Client: The site I am interested in features a tryptophan, next to a histidine and a phenylalanine, in a loop of a Bacteroidales 9-O-acetylesterase.

The target sequence is: MIARAKTYGEKLPYSGPIYRSHQIVGNKIILSFDHTDGGLKSSDGKELKGFAIAGRNHEFHWAKAEIDGDKIIVSAPEAVPYPVAVRYAWANNPVCNLYNGAGLPASPFRTDDWRGITQKD

My starting nanobody is: QVQLVESGGGLVQAGDSLRLSCAASGRTTKIYAMGWFRQAPGKERERVASIMVSGGGKDYADSVKGRFTISRDNAKRTLYLQMNTLKPEDTAVYYCAAMDAFADLYWGQGTQVTVSS

Backbone model:
Amino acid sequence: MIARAKTYGEKLPYSGPIYRSHQIVGNKIILSFDHTDGGLKSSDGKELKGFAIAGRNHEFHWAKAEIDGDKIIVSAPEAVPYPVAVRYAWANNPVCNLYNGAGLPASPFRTDDWRGITQKD
Amino acid sequence: QVQLVESGGGLVQAGDSLRLSCAASGRTTKIYAMGWFRQAPGKERERVASIMVSGGGKDYADSVKGRFTISRDNAKRTLYLQMNTLKPEDTAVYYCAAMDAFADLYWGQGTQVTVSS
């Protein structure tokens, strides 16, 4: 994977899925990604982990995530019926398993830009 | 920092009921959701039931709907899981979990539930 002596800040030639955009559809949020390379998958074909969803009150709850082609459908219909935001692996020591078809993992991401909740350093 | 302590696990027979409790303590963290997860040997941890602390929403895994009930006593800061009609497939370590405003997760130490046939 890493082959260059000058890799400061350079993007590696391969990456896992990168969050691109989302669409709110009823009680679901549909995520689109770049770098799906043969499709999205979980690390062992099991249920996706590491997703959280929130409504307009900014209160995150665990979410179900299902792969649909190159997209992921995220929901918690009874707990968060009117979702506006999704986060993936946005926690200390997250349990997460999203990969692309090339076997590379997705990095943590969020769809919101809510102030004061930006990064875990 | 939130601390979570589970209790109420044990050995029961299929068809029995059991009630788990999770006491939450600590002052510095706003918790927006709480839940019960379980992990059987050789399996991944899975969410069983969860509840929004602000009220309203509850969610259950399909495998426990109609049998388990999640509830919370806000005054005591205690989360409950009433488990009815237990099956051997419910055997696992049950963990209390909480999610704060930053989506950070807090876990209890777990309590063993064993259901014999």

How do they meet?

Consultant: All structures and outcomes here are computed, not measured, and may be mistaken. Numbering runs sequentially along each chain, without an antibody scheme. The tryptophan, target W62, lies against binder A33, F37, R47, S50, A97, M99 and L105. Binder S50 and S54 hydrogen bond to target H61 and E59, respectively.

Client: What happens if the binder takes S to I at position 54, G to D at 56 and M to R at 99?

Consultant: That variant is expected to be a much weaker binder, with no reliable pose. Binder M99 lay against target A52, F60, H61 and W62, a largely nonpolar patch that probably suits a charge poorly. Isoleucine also cannot keep serine's bond to target E59, while binder G56 had no lasting contact.

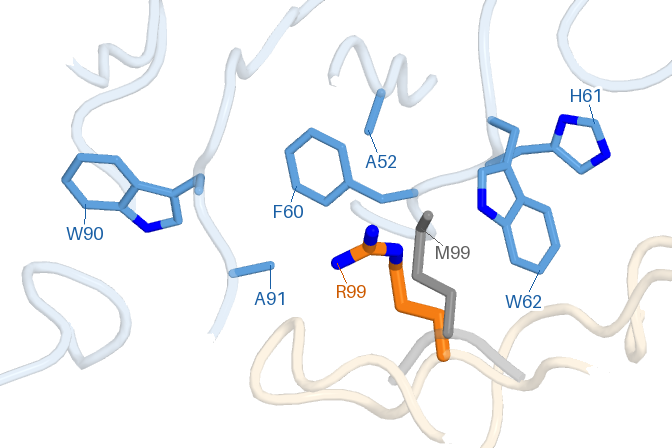
M to R at position 99, overlaid on the earlier pose near target F60, H61 and W62, with the old side chain gray, the new orange and target residues blue. Only one of the repeated predictions is pictured each time, with dashes for its possible hydrogen bonds; the description keeps to bonds found in a majority of the models.

Client: And A to G at position 33, K to Y at 58 and F to Y at 102?

Consultant: A weaker binder is expected, and its placement is uncertain. Glycine removes the methyl that touched target H61 and W62, which may matter. Binder F102 rested on target G116 and I117, whereas binder K58 was peripheral.

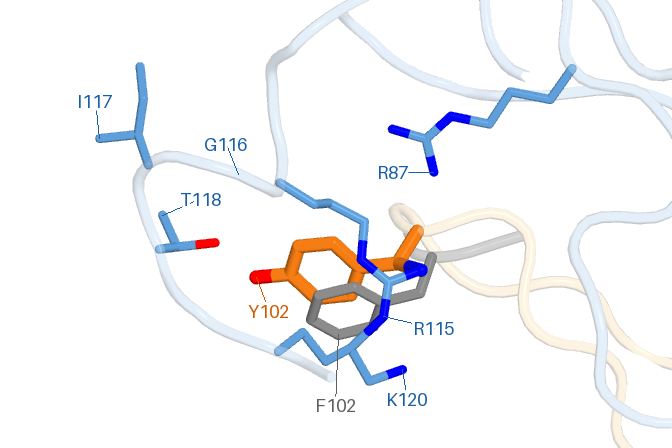
F to Y at position 102, with target R87, G116 and I117.

Client: What about Y to T at position 32, A to V at 103 and L to M at 105?

Consultant: This is expected to be a much stronger binder, and it becomes the working design. Binder T32 keeps tyrosine's contact with target E59 and adds a hydrogen bond to the target's F60 backbone. Where alanine only grazed the surface, V103 sits against target A52 and F60, plausibly filling a nonpolar gap. Binder 105 still meets target W62. The credit cannot be divided among the changes.

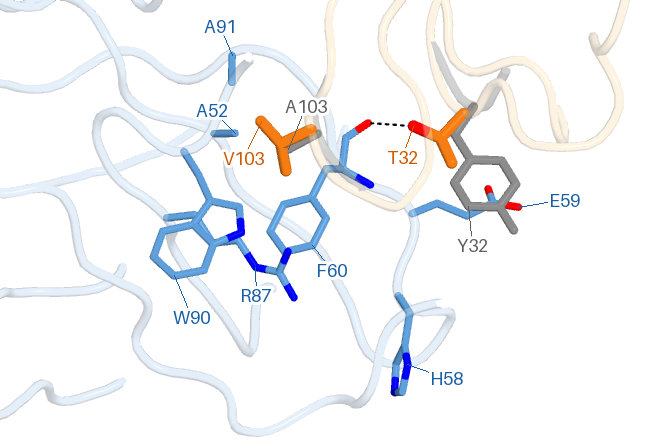
A to V at position 103 and Y to T at 32, with target A52, E59 and F60.

Client: Suppose we make M to R at position 52, G to S at 57 and M to D at 105.

Consultant: Expect a much weaker binder, without a dependable pose. Binder M52 touched target E59, H61, A79 and V80, and binder M105 touched target W62. Charged replacements probably serve that packing badly. Binder G57 made little contact.

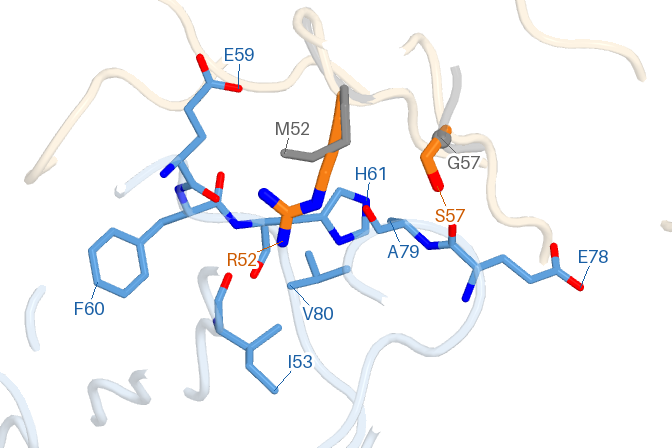
M to R at position 52 and G to S at 57, overlaid on the earlier pose near target E59, H61 and A79.

Client: How about T to Y at position 32 with S to T at 50?

Consultant: The pair is expected to give a much weaker binder. Threonine at 50 keeps serine's contacts with target H61 and W62, but tyrosine loses the bond to the target's F60 backbone, a plausible cause. Binder R47 also leaves target W62, and binder V103 leaves target A52, although new contacts form elsewhere.

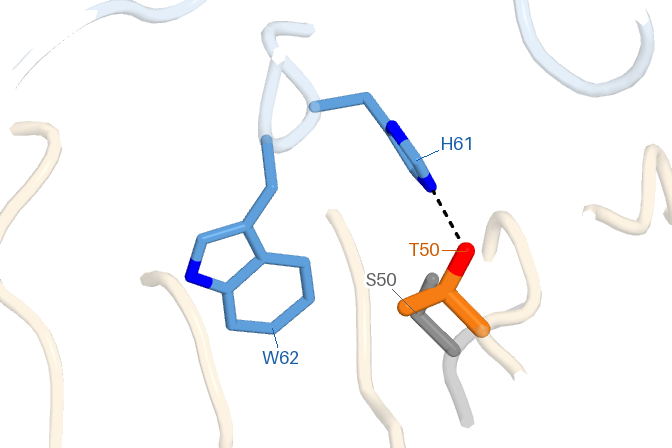
S to T at position 50, with target H61 and W62.

Client: What follows from S to N at position 54 and V to G at 103?

Consultant: A much weaker binder is the prediction. Asparagine preserves the hydrogen bond to target E59, while glycine gives up valine's packing against target A52 and F60. That points to the missing valine, though it does not isolate it.

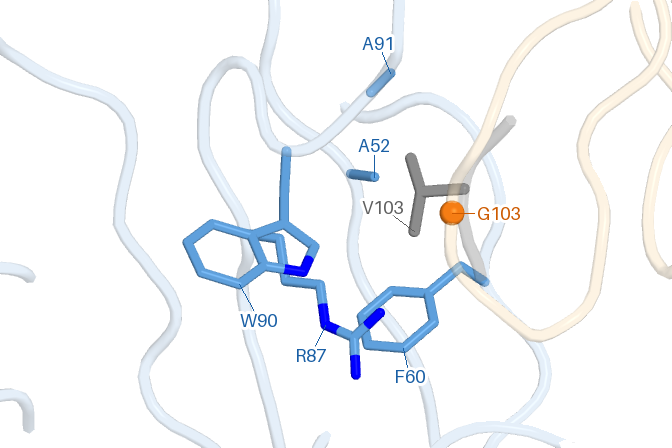
V to G at position 103, with target A52, F60 and W90.

Client: And D to E at position 59 with F to N at 102?

Consultant: This variant is expected to be a stronger binder, and both changes join the working design. Binder D59 sat near the like charge of target E78. The longer glutamate hydrogen bonds to the backbone of target E78 and A79, and also lies against target H61 and A76. Binder F102 had come to merely brush target R87 and W90, whereas asparagine meets target G116 and bonds to the I117 backbone. Either change may help by giving exposed backbone a polar partner.

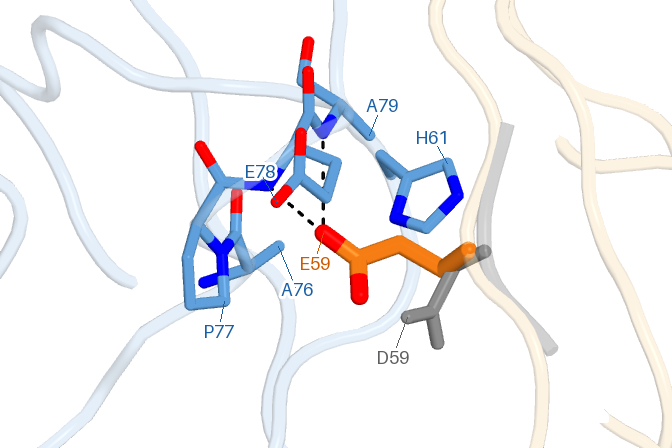
D to E at binder position 59, with target H61, A76, E78 and A79.

Client: What do K to D at position 30, V to S at 103 and M to W at 105 do?

Consultant: They are expected to make a much weaker binder, whose pose is unresolved. Binder K30 reached target I117 and D121, so aspartate might face repulsion. Serine offers target A52 and F60 less nonpolar surface, and tryptophan may crowd target W62.

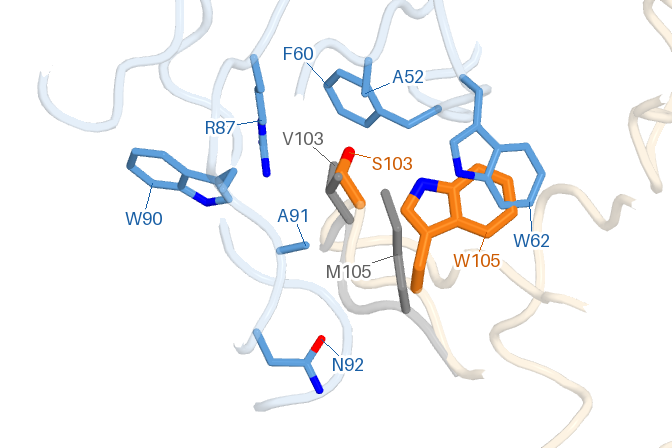
V to S at position 103 and M to W at 105, overlaid on the earlier pose near target A52, F60 and W62.

Client: How does G to P at position 35 fare with S to K at 54?

Consultant: It is expected to be a much weaker binder, and the pose moves. Proline touches target W62 more than glycine did, but lysine trades the bond with target E59 for one to the A79 backbone. Binder T32 and A33 lose their respective contacts with target E59 and H61. The new contacts apparently do not compensate.

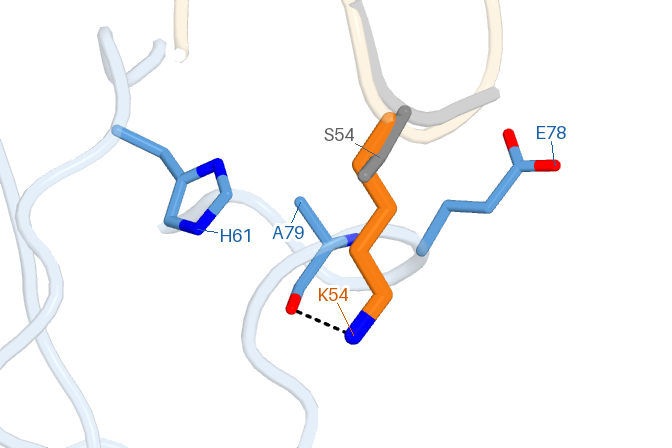
S to K at position 54, with the old binder overlaid on the new pose near target H61, E78 and A79.

Client: Consider S to I at position 50 and G to Q at 57.

Consultant: The expectation is a much weaker binder with no settled placement. Isoleucine lacks the hydroxyl that bonded to target H61 and may be too bulky beside W62. Binder G57 only skirted target E78 and A79, but its flexibility could matter.

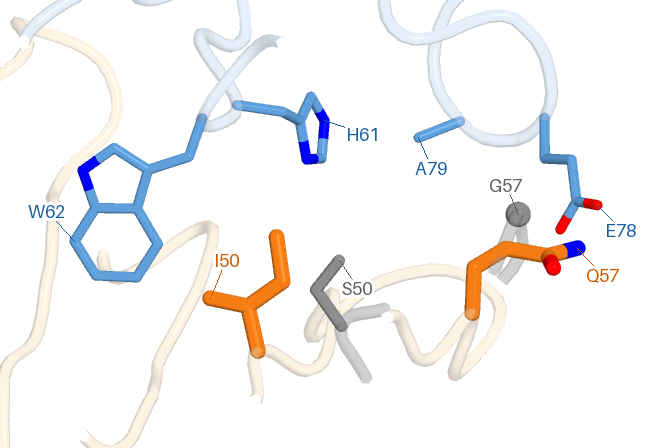
S to I at position 50 and G to Q at 57, with target H61, W62, E78 and A79.

Client: What of N to Y at position 102 and M to D at 105?

Consultant: This is expected to be a much weaker binder, and no trustworthy pose emerges. Tyrosine may not reproduce asparagine's bond to the target's I117 backbone, and aspartate puts a charge where methionine covered target W62.

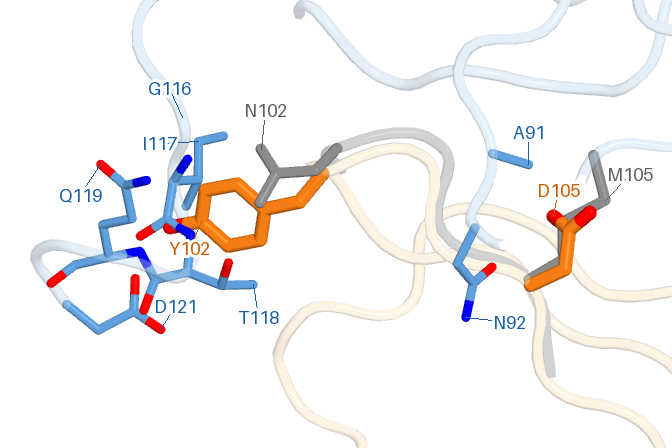
N to Y at position 102 and M to D at 105, overlaid on the earlier pose near target N92, G116 and I117.

Client: And K to V at position 30 with A to V at 33?

Consultant: Together they are expected to yield a much weaker binder. Position 30 loses target I117 and D121. Binder V33 still touches target H61 and W62, but binder T32 loses its hold on target E59 and F60, and binder S50 its packing against target H61. The extra bulk at 33 may push these neighbours away.

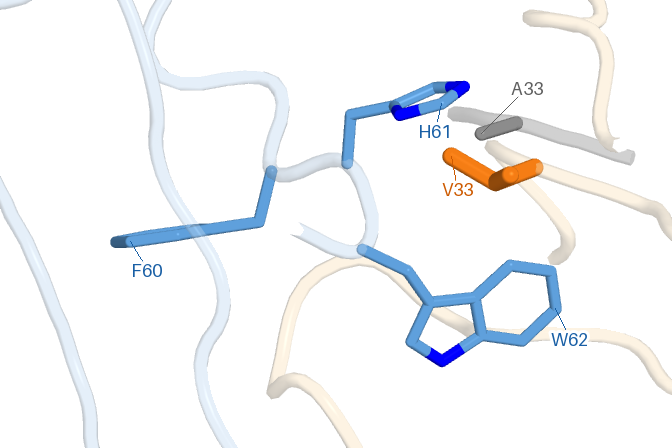
A to V at position 33, with target F60, H61 and W62.

Client: What if we combine N to Y at position 102, V to D at 103 and D to N at 104?

Consultant: A much weaker binder is expected, with its position uncertain. The old residues contacted target G116, I117, A52, F60 and N92. Aspartate seems especially ill suited to valine's nonpolar spot, since burying a charge means stripping away its water.

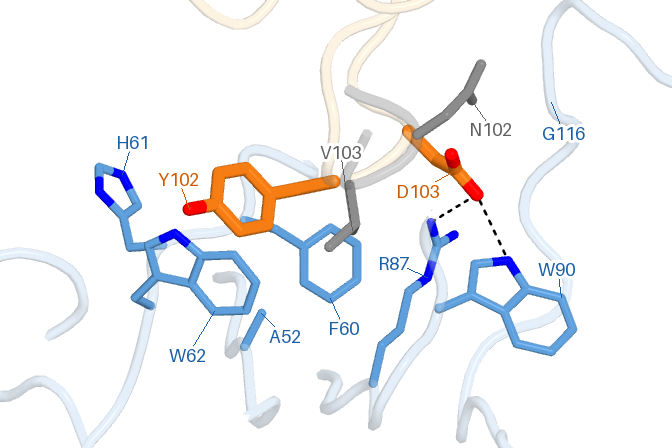
N to Y at position 102 and V to D at 103, with target A52, F60 and G116.

Client: How about S to T at position 50 and K to R at 58?

Consultant: That is expected to be an about equally strong binder, so the working design stays. Threonine retains the bond to target H61, and arginine, like lysine, hardly reaches target E78 and A79. Binder R47 and M105 lose contact with target W62 at no evident cost. This suggests that the earlier variant carrying T50 suffered mainly from its tyrosine at 32.

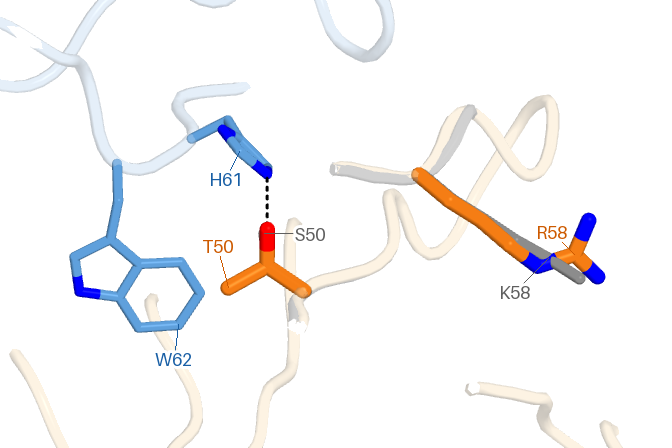
S to T at position 50 and K to R at 58, with target H61 and W62.

Client: What comes of D to Y at position 104 and M to D at 105?

Consultant: The variant is expected to be a much weaker binder and cannot be placed reliably. Binder D104 touched target N92, and binder M105 target W62. Aspartate at 105 has repeatedly fared badly, perhaps through its charge, but always alongside other changes.

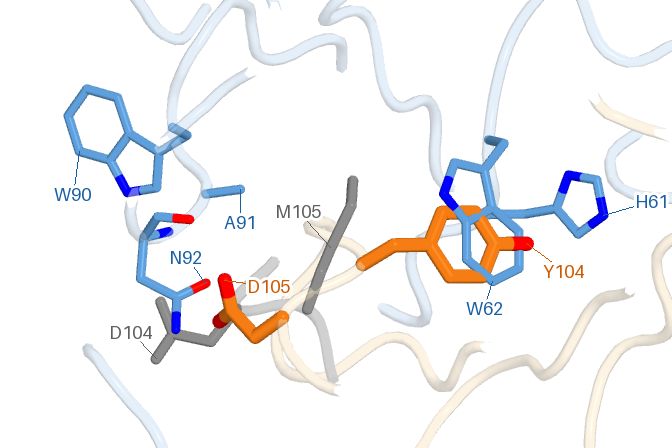
D to Y at position 104 and M to D at 105, overlaid on the earlier pose near target W62 and N92.

Client: And G to K at position 35 with N to H at 102?

Consultant: Expect a much weaker binder, lacking a clear pose. Binder G35 lies just at the edge of target W62, where a long charged chain may not fit. Histidine could also forfeit the bond to the target's I117 backbone.

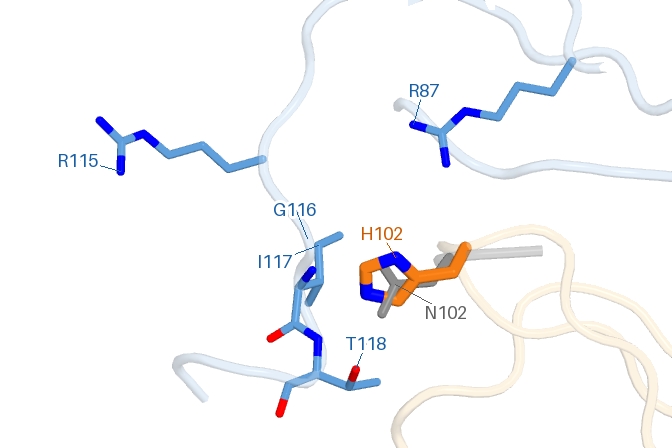
N to H at position 102, overlaid on the earlier pose near target G116 and I117.

Client: Suppose A to Y at position 33 accompanies N to T at 102.

Consultant: The result is expected to be a much weaker binder, with no convincing pose. Tyrosine probably overfills alanine's space against target H61 and W62, and threonine may be too short to bond to target I117.

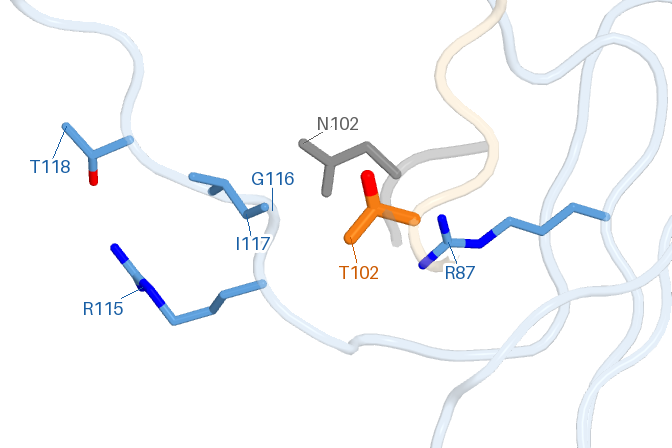
N to T at position 102, with target R87, G116 and I117.

Client: What about M to W at position 34, M to Y at 52 and V to D at 103?

Consultant: These are expected to produce a much weaker binder, and the pose is in doubt. Binder M34 scarcely met the target, so tryptophan might instead disturb the nanobody's core. Tyrosine replaces a flexible chain against target E59, H61 and A79, and aspartate brings charge toward target A52 and F60. Any of them could contribute.

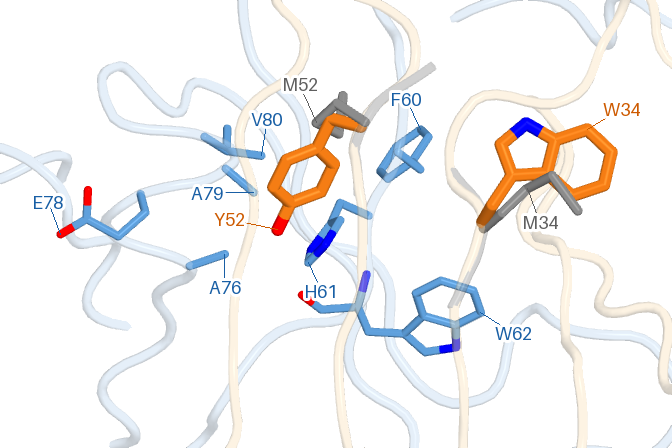
M to Y at position 52 and M to W at 34, overlaid on the earlier pose near target H61, W62 and A79.

Client: Which design comes out best overall?

Consultant: The working design, with T32, E59, N102, V103 and M105, is expected to be a much stronger binder than the start, and its interface is modelled with confidence.

Its sequence is: QVQLVESGGGLVQAGDSLRLSCAASGRTTKITAMGWFRQAPGKERERVASIMVSGGGKEYADSVKGRFTISRDNAKRTLYLQMNTLKPEDTAVYYCAAMDANVDMYWGQGTQVTVSS

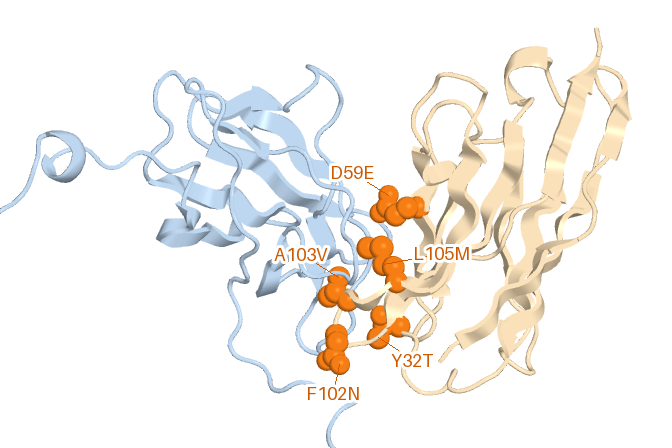
The whole final complex, with the target pale blue, the binder pale orange and side chains that differ from the start as orange spheres.

Client: So what does this target want from a binder?

Consultant: The predictions favor close, largely nonpolar packing around target F60, H61 and W62. On the binder, that means a small alanine at 33, valine at 103 and flexible methionines at 52, 99 and 105, supported by F37, R47 and A97. Small hydrogen bonding residues at binder 50 and 54 suit target H61 and E59.

Around that core, they favor polar side chains that reach target backbone: binder T32 to target F60, binder E59 to target E78 and A79, and binder N102 to target I117. They disfavor added bulk at binder 33 or 35, charges at 52, 99, 103 or 105, and loss of K30. Because the changes always came in groups, each of these preferences remains an inference.